The target is a probable Fe(2+)-trafficking protein from the Terrabacteria group, or possibly one domain of it. Its site spans helices and neighbouring loops, mixing greasy side chains with charged and polar ones.

Target sequence: MSRTVHCVKLGKDLPGLEEPPFPGALGERIYENVSAEAYELWKPHLTTIINHYGLNPADPETRRMLRQEMEAFFFGQENLEADNLSPDTVQQ

The starting design is a 67-residue minibinder: DREEKEAAAFVIYMAKIMAEDFLKFILKQIREGTLNDPDTQREIRTKLRNNVRFFRDVAEFLEKALQ

Co-folded model of the target and the binder:
């Protein structure tokens, strides 16, 4: 039976993944919040980045950057829309 | 340790996605009969070079991480 998630990337209820894509907090977050359809959009984005920059997966900083990119891809539409540009939201 | 095992799992995850991308591309060219097109051949060589470099780095990492 296919499970349904509210897909934060596509903004509606859609079939989710059958299991987390990898262990750890990010994998669980994707499992709970990202549809299978949205996840398929990430795959070519990932291969493009790896190939364009010649990324080395053995490099811990590369893995950290890719995790950040993955977070931005699925959840980061509020990142630049965060209220840090609003005068009412931030105090120094 | 746990952090090392999670890093290895993420590297394996990336490797799976890279392999799937290459295989899907090749199978598409076979299905469409375009495998011998010059532009397709150039793209195959580029993808292959990138994949060889990437998987060599993956193998080196995993040999160290999973002893």
């Amino acid at each position: 039976m296919s499970r349904t998630v509210h897909c934060v990337k596509l903004g509606k209820d859609l079939p989710g993944l059958e299991e987390p894509p990898f262990p750890g907090a990010l994998g669980e977050r994707i499992y709970e919040n990202v549809s299978a359809e949205a996840y398929e959009l990430w795959k070519p984005h990932l291969t493009t980045i790896i190939n364009h920059y010649g990324l080395n997966p053995a490099d811990p900083e590369t893995r950290r950057m890719l995790r950040q990119e993955m977070e931005a891809f699925f959840f980061g539409q509020e990142n630049l829309e965060a209220d840090n540009l609003s005068p009412d939201t931030v105090q120094q | 340790d746990r952090e090392e095992k999670e890093a290895a799992a993420f590297v394996i995850y990336m490797a799976k996605i890279m392999a799937e991308d290459f295989l899907k591309f090749i199978l598409k060219q076979i299905r469409e009969g375009t495998l011998n097109d010059p532009d397709t051949q150039r793209e195959i060589r580029t993808k292959l070079r990138n994949n060889v470099r990437f998987f060599r780095d993956v193998a080196e990492f995993l040999e160290k991480a999973l002893q």

The structures and outcomes described here are computational predictions about the interface, not measurements. Each mutant is built on the best design so far, the current lead, and compared with it. Replacements are always in the binder, and the residues they touch belong to the target.

We begin with p.Tyr13Glu. On the binder's first helix, Tyr13 lies against the target's Pro21, Phe22, Tyr39 and Met70 and hydrogen-bonds to Tyr39 and Trp42. The result is a predicted gain, and this mutant becomes the current lead. Glutamate keeps Pro21, Phe22 and the bond to Tyr39, while the binder's Met14 shifts toward Leu46. A slimmer side chain that still accepts a hydrogen bond may fit this spot more comfortably.

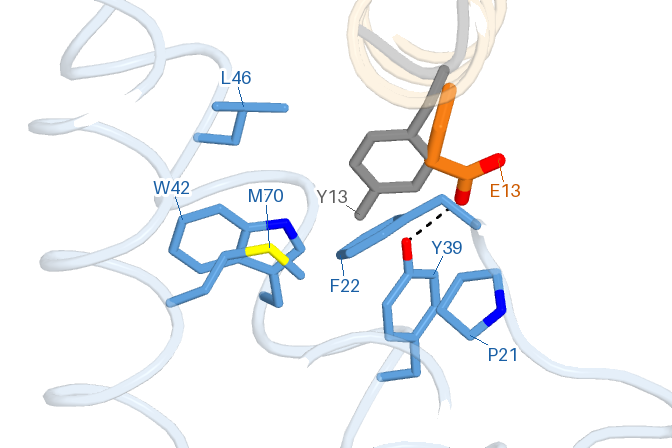
The p.Tyr13Glu replacement near Pro21, Phe22, Tyr39 and Trp42, with the old side chain gray, the new one orange and target residues blue. These views use one predicted model apiece and draw its polar contacts as dashes; the text counts only contacts that most of the models share.

Next, p.Glu13Ile replaces that glutamate and its link to Tyr39. This is expected to be a weaker binder. Isoleucine only grazes Pro21, Phe22 and Tyr39, and its inability to hydrogen-bond is a likely cause.

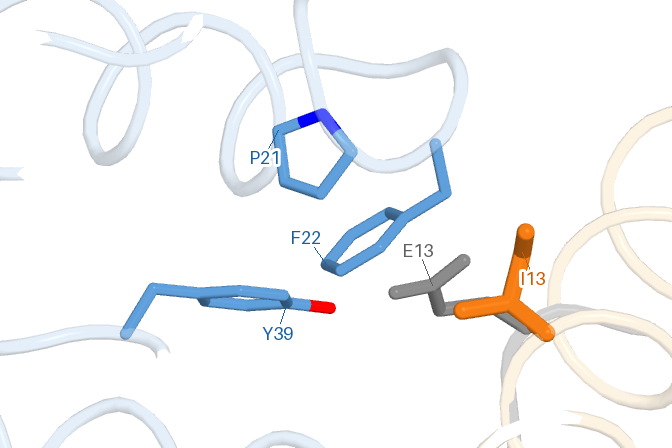
The p.Glu13Ile replacement beside Pro21, Phe22 and Tyr39.

Now p.Phe10Tyr joins p.Glu20Lys. Phe10 nestles among the target's Phe22, Arg63, Leu66, Arg67 and Met70, while Glu20 forms a salt bridge with Lys43, close to the like-charged Glu40. The pair brings a predicted loss. Tyrosine gives up Leu66 and Met70, and lysine finds no lasting partner. Either a hydroxyl in a greasy pocket or the broken salt bridge could be responsible.

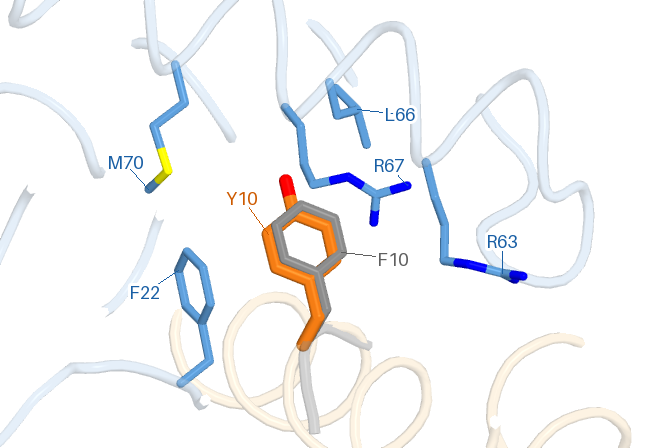
The p.Phe10Tyr replacement among Phe22, Arg63, Leu66, Arg67 and Met70.

Another mutant combines p.Ala9Gly with p.Arg53Trp. Ala9 rests on the target's Pro23, and Arg53, on the second helix, brushes Gly54. A large loss is predicted. Glycine hardly reaches Phe22 or Pro23, and tryptophan makes no stable contact. Glycine also tends to loosen helices, though its share of the damage is unknown.

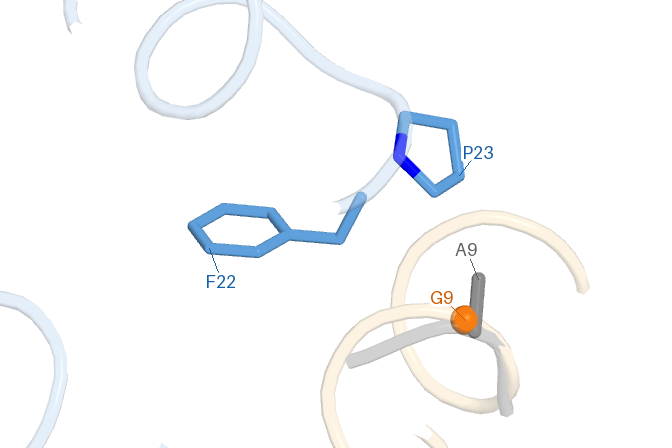
The p.Ala9Gly replacement next to Phe22 and Pro23.

Then come p.Met18Val, p.Phe54Tyr and p.Asp57Ser. Met18 touches the target's Thr47 and Ile50, Phe54 sits on Ile50 and Pro57, and Asp57 meets Asn56. This is expected to be a much weaker binder. Valine falls almost out of reach of its partners, tyrosine keeps the ring's contacts, and serine moves to Pro57. Lost reach at position 18 may be part of the explanation.

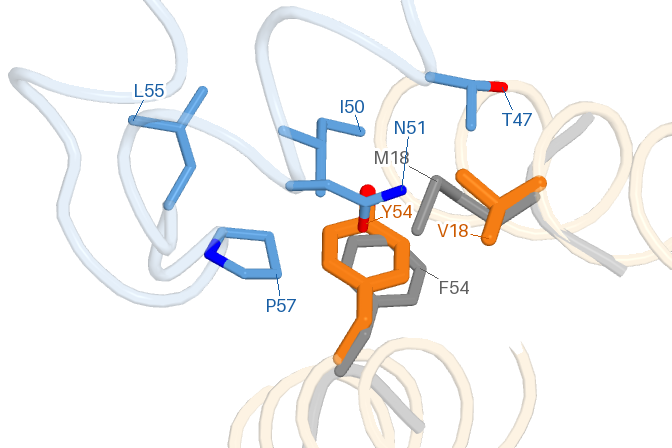
The p.Phe54Tyr and p.Met18Val replacements around Thr47, Ile50 and Pro57.

With p.Asp57Met and p.Phe61Leu, the residues replaced are the aspartate beside Asn56 and a ring lying on the target's Ala58 and Arg63. Predicted binding is essentially unchanged, so the current lead stays. Leucine loses touch with the target, but methionine spreads over Pro57, Ala58 and Arg63, perhaps making up for the missing ring.

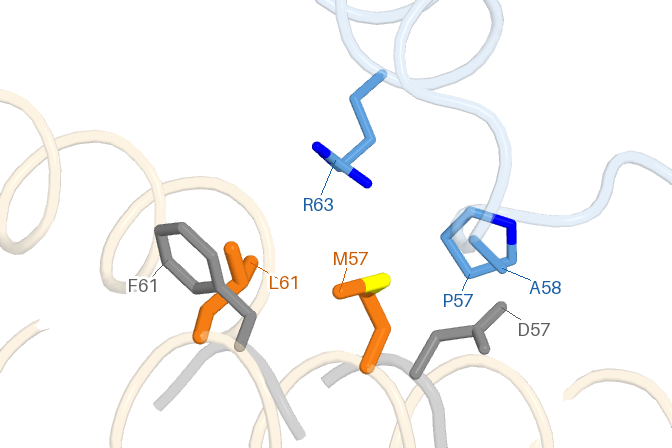
The p.Asp57Met and p.Phe61Leu replacements near Pro57, Ala58 and Arg63, with the old binder laid onto the new pose.

On its own, p.Phe54Tyr adds a hydroxyl to the ring that covers Ile50 and Pro57. The outcome is a predicted loss. Both contacts survive, so they do not explain it, but a polar group may be costly to bury against this nonpolar patch.

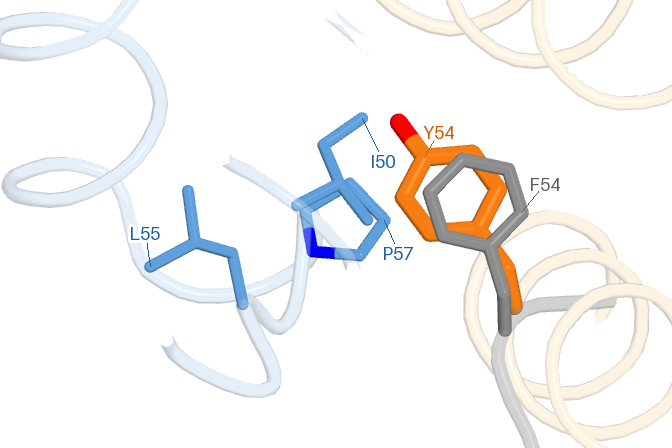
The p.Phe54Tyr replacement beside Ile50, Leu55 and Pro57.

Back on the first helix, p.Ile17Met accompanies p.Lys24Met. Ile17 leans on the target's Lys43 and Leu46, and Lys24 just skims Glu40. We get what is expected to be a weaker binder. Met17 extends to Tyr39 and Trp42 as well, while Met24 has no regular partner. Touching more is evidently not enough, and methionine's flexibility or the lost positive charge might outweigh it.

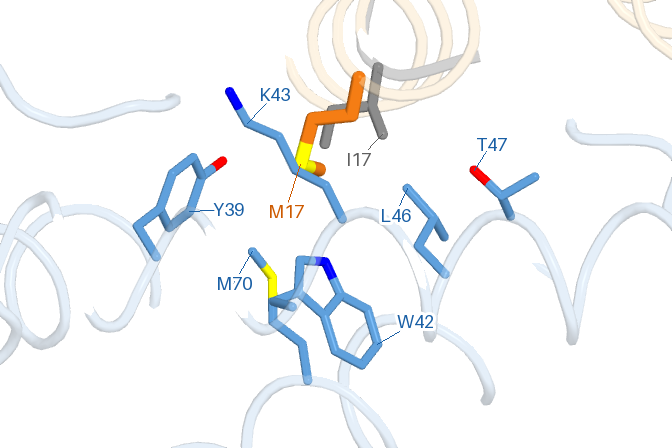
The p.Ile17Met replacement among Tyr39, Trp42, Lys43 and Leu46.

In p.Phe54Leu, the ring over Ile50 and Pro57 gives way to a smaller, branched group. The predicted loss is large. Leucine holds Pro57 but lets go of Ile50, suggesting that this position needs the span of a ring as well as its greasiness.

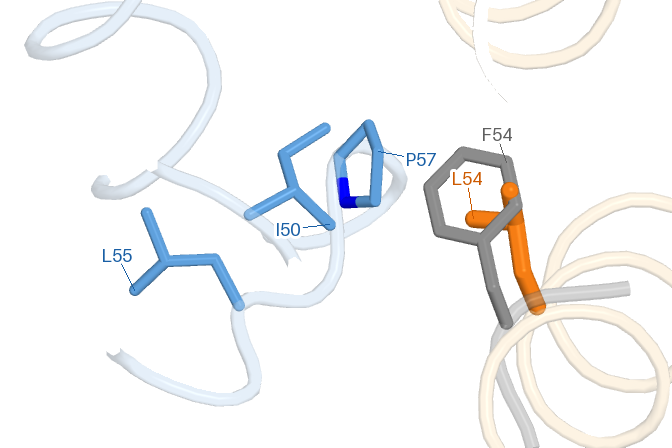
The p.Phe54Leu replacement beside Ile50, Leu55 and Pro57.

Pairing p.Phe10Val with p.Phe54Tyr alters both the ring in the pocket between Phe22 and Leu66 and the ring on Ile50 and Pro57. A much weaker binder is expected. Tyrosine keeps its contacts, but valine retains only Phe22. Since p.Phe54Tyr alone costs less, the emptied pocket probably accounts for the extra damage.

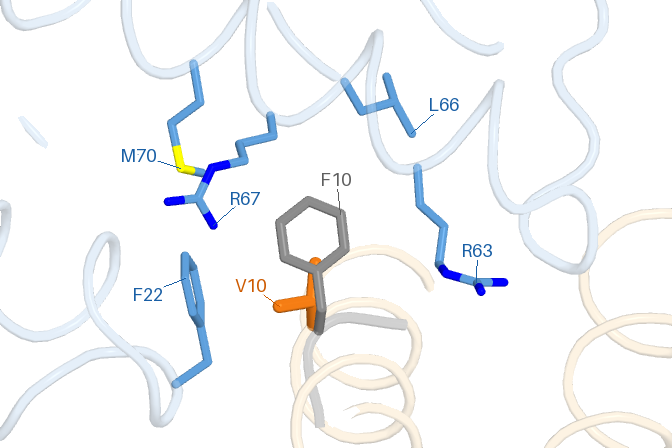
The p.Phe10Val replacement facing Phe22, Arg63, Leu66, Arg67 and Met70.

The combination of p.Phe10Trp and p.Val11Trp enlarges that same pocket residue and its neighbour, which touches the target's Pro57 and Arg63. It gives a predicted loss. Trp10 keeps the pocket contacts and Trp11 adds Thr62 and Leu66, but the binder's Phe54 leaves Pro57 and its Glu13 leaves Phe22. The added bulk may push other side chains out of place.

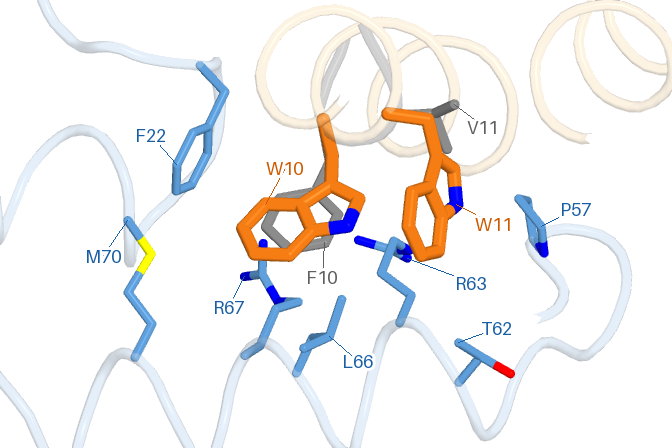
The p.Phe10Trp and p.Val11Trp replacements among Phe22, Pro57, Thr62, Arg63 and Leu66.

Position 58 is next, with p.Val58Trp replacing a valine that scarcely meets the target's Pro57. Here a large loss is predicted. Tryptophan scarcely meets it either, so the contacts offer no explanation. Crowding within the binder is one possibility.

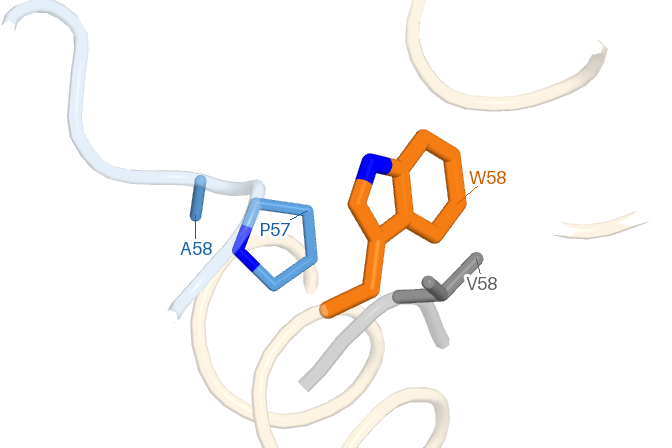
The p.Val58Trp replacement near Pro57 and Ala58.

Consider p.Met18Gln, p.Asp57Gln and p.Glu63Arg together. Met18 lies on Thr47 and Ile50, Asp57 touches Asn56, and the binder's Glu63 has no steady partner. This is expected to be a stronger binder, and all three replacements enter the current lead. Gln18 keeps Ile50 and hydrogen-bonds to Asn51, Gln57 touches both Asn56 and Pro57, and the new arginine stays clear of the target. Elsewhere, the binder's Lys24 pairs with Glu40, and its Arg53 bonds to the backbone of Leu55. The added hydrogen bonds plausibly help, but no single replacement can be credited.

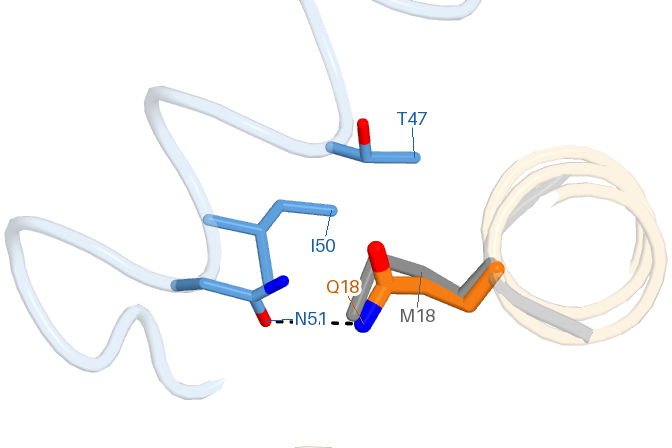
The p.Met18Gln replacement beside Thr47, Ile50 and Asn51.

From there, p.Val11Ile comes with p.Phe61Ala. Val11 touches the target's Pro57 and Arg63, and Phe61 covers Ala58 and Arg63. The mutant shows a predicted loss. Isoleucine keeps valine's partners, whereas alanine reaches only Ala58. Uncovering the long hydrocarbon stem of Arg63 may contribute.

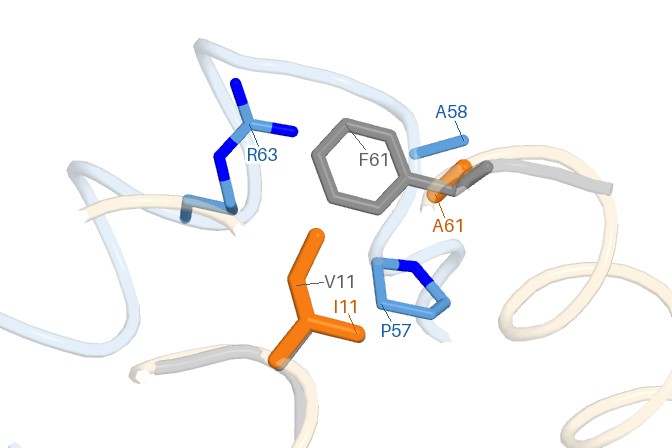
The p.Val11Ile and p.Phe61Ala replacements near Pro57, Ala58 and Arg63.

In p.Val11Trp with p.Arg53Gln, the same valine changes along with an arginine that now hydrogen-bonds to the target's backbone at Gly54 and Leu55. A weaker binder is expected. Tryptophan adds Leu55, Thr62 and Leu66, yet the binder's Phe54 again slips off Pro57, and glutamine loses the backbone bonds. Crowding and lost bonding could both matter.

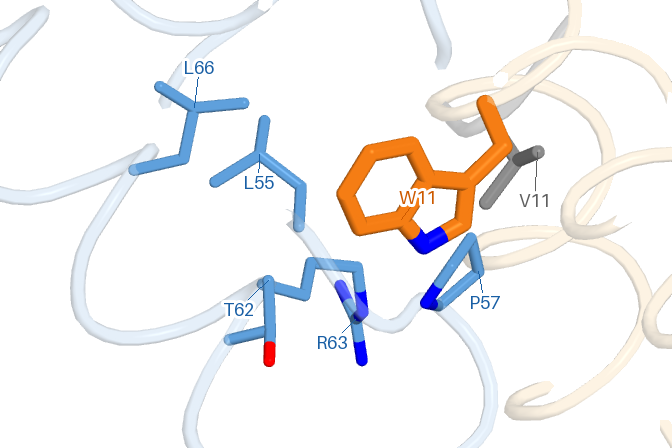
The p.Val11Trp replacement among Leu55, Pro57, Thr62, Arg63 and Leu66.

A further mutant carries p.Glu6Arg, p.Gln57Leu and p.Phe61Leu. Glu6 touches the target's Pro23, Gln57 meets Asn56 and Pro57, and Phe61 lies on Ala58 and Arg63. Together they cause a large predicted loss. Arg6 keeps Pro23, Leu57 keeps only Pro57, and Leu61 disengages, while the binder's Gln18 loses its bond to Asn51. Unlike methionine earlier, leucine at 57 does not cover the vacated surface, which may explain part of the drop.

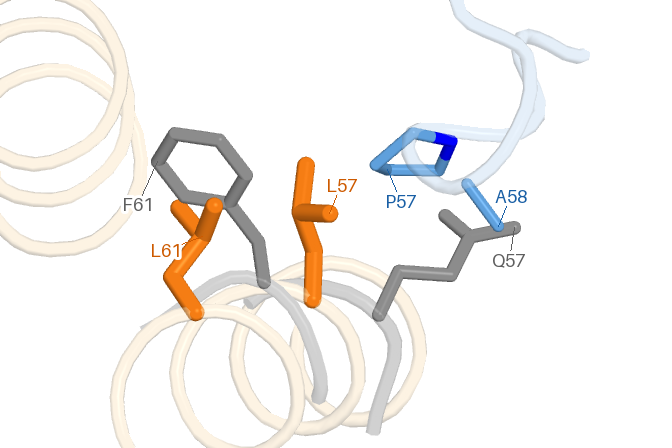
The p.Gln57Leu and p.Phe61Leu replacements near Pro57 and Ala58, with the old binder laid onto the new pose.

Along the first helix, p.Met14Leu is paired with p.Asp21Glu. Met14 contacts the target's Leu46, and Asp21 contacts Thr47. This yields a predicted gain, and the current lead takes on both. Leucine keeps Leu46, while the longer glutamate lies along Lys43, Pro44 and Thr47, despite approaching the like-charged Glu40. Extra reach at 21 or a less floppy side chain at 14 could be behind it.

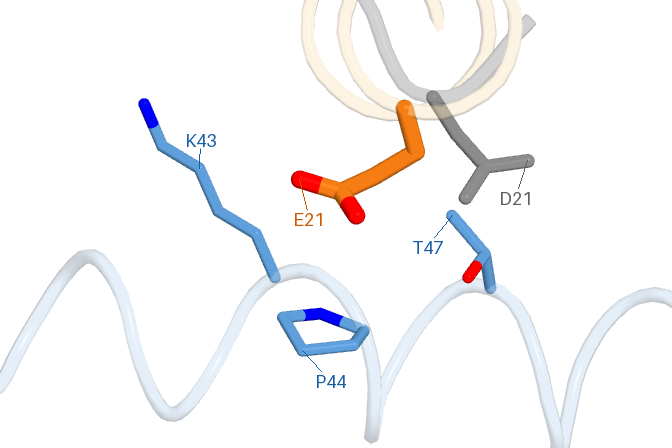
The p.Asp21Glu replacement alongside Lys43, Pro44 and Thr47.

With p.Glu13Phe and p.Phe54Met, the changes fall on the glutamate that touches Phe22 and bonds to Tyr39, and the ring over Ile50 and Pro57. The mutant is expected to be a far weaker binder. Phe13 touches Pro21, Phe22, Tyr39, Trp42 and Met70 but cannot hydrogen-bond, and Met54 keeps its partners without a ring's flat face. Both changes echo earlier predicted losses, so either may be at fault.

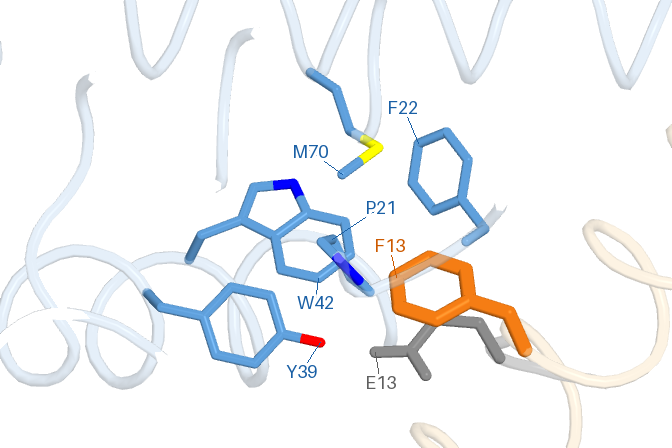
The p.Glu13Phe replacement among Pro21, Phe22, Tyr39, Trp42 and Met70.

The replacement p.Asn50Asp puts a charge on a second-helix residue that touches the target's Asn51. The prediction hardly moves, and the current lead is kept. Aspartate makes the same contact, suggesting that this spot tolerates either small polar group.

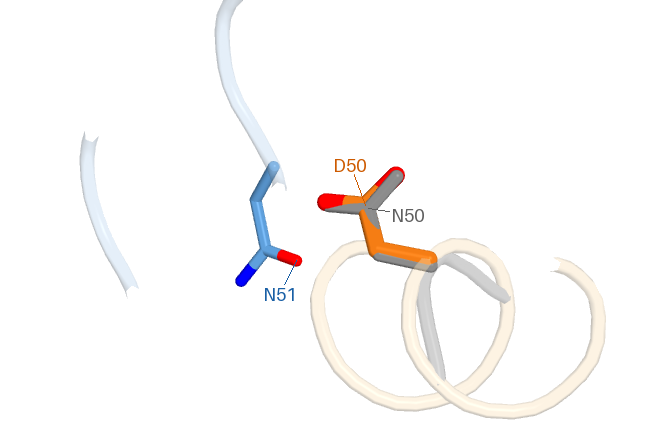
The p.Asn50Asp replacement next to Asn51.

The best design overall carries p.Tyr13Glu, p.Met14Leu, p.Met18Gln, p.Asp21Glu, p.Asp57Gln and p.Glu63Arg. It is expected to be a much stronger binder than the start, and its interface is predicted with confidence.

Its sequence is: DREEKEAAAFVIELAKIQAEEFLKFILKQIREGTLNDPDTQREIRTKLRNNVRFFRQVAEFLRKALQ

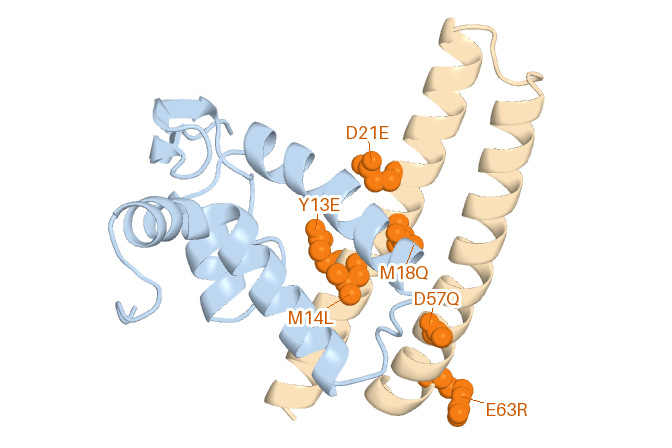
The final complex, with the target pale blue, the binder pale orange and side chains that differ from the start as orange spheres.

So what does this target want? The predictions favor phenylalanine at binder position 10, in the pocket lined by Phe22, Arg63, Leu66 and Arg67, and at 54, across Ile50 and Pro57. Phe61 covers Ala58 and Arg63, and its removal is tolerated only alongside methionine at 57. Compact nonpolar residues complete the packing, with Ala9 on Pro23, Val11 on Pro57, and Leu14 and Ile17 on Leu46.

Around that core, the predictions favor polar side chains with enough reach, most clearly the binder's Glu13 bonding to Tyr39. With less certainty, since they change only in combinations, they also favor Gln18 at Asn51, Glu20 and Glu21 near Lys43, Lys24 at Glu40, Arg53 at the Leu55 backbone and Gln57 at Asn56. They argue against shrinking or hydroxylating the rings at 10 and 54, making 13 purely greasy, and putting tryptophan at 11 or 58. In these models, a larger side chain that touches more of the target often belongs to a poorer design.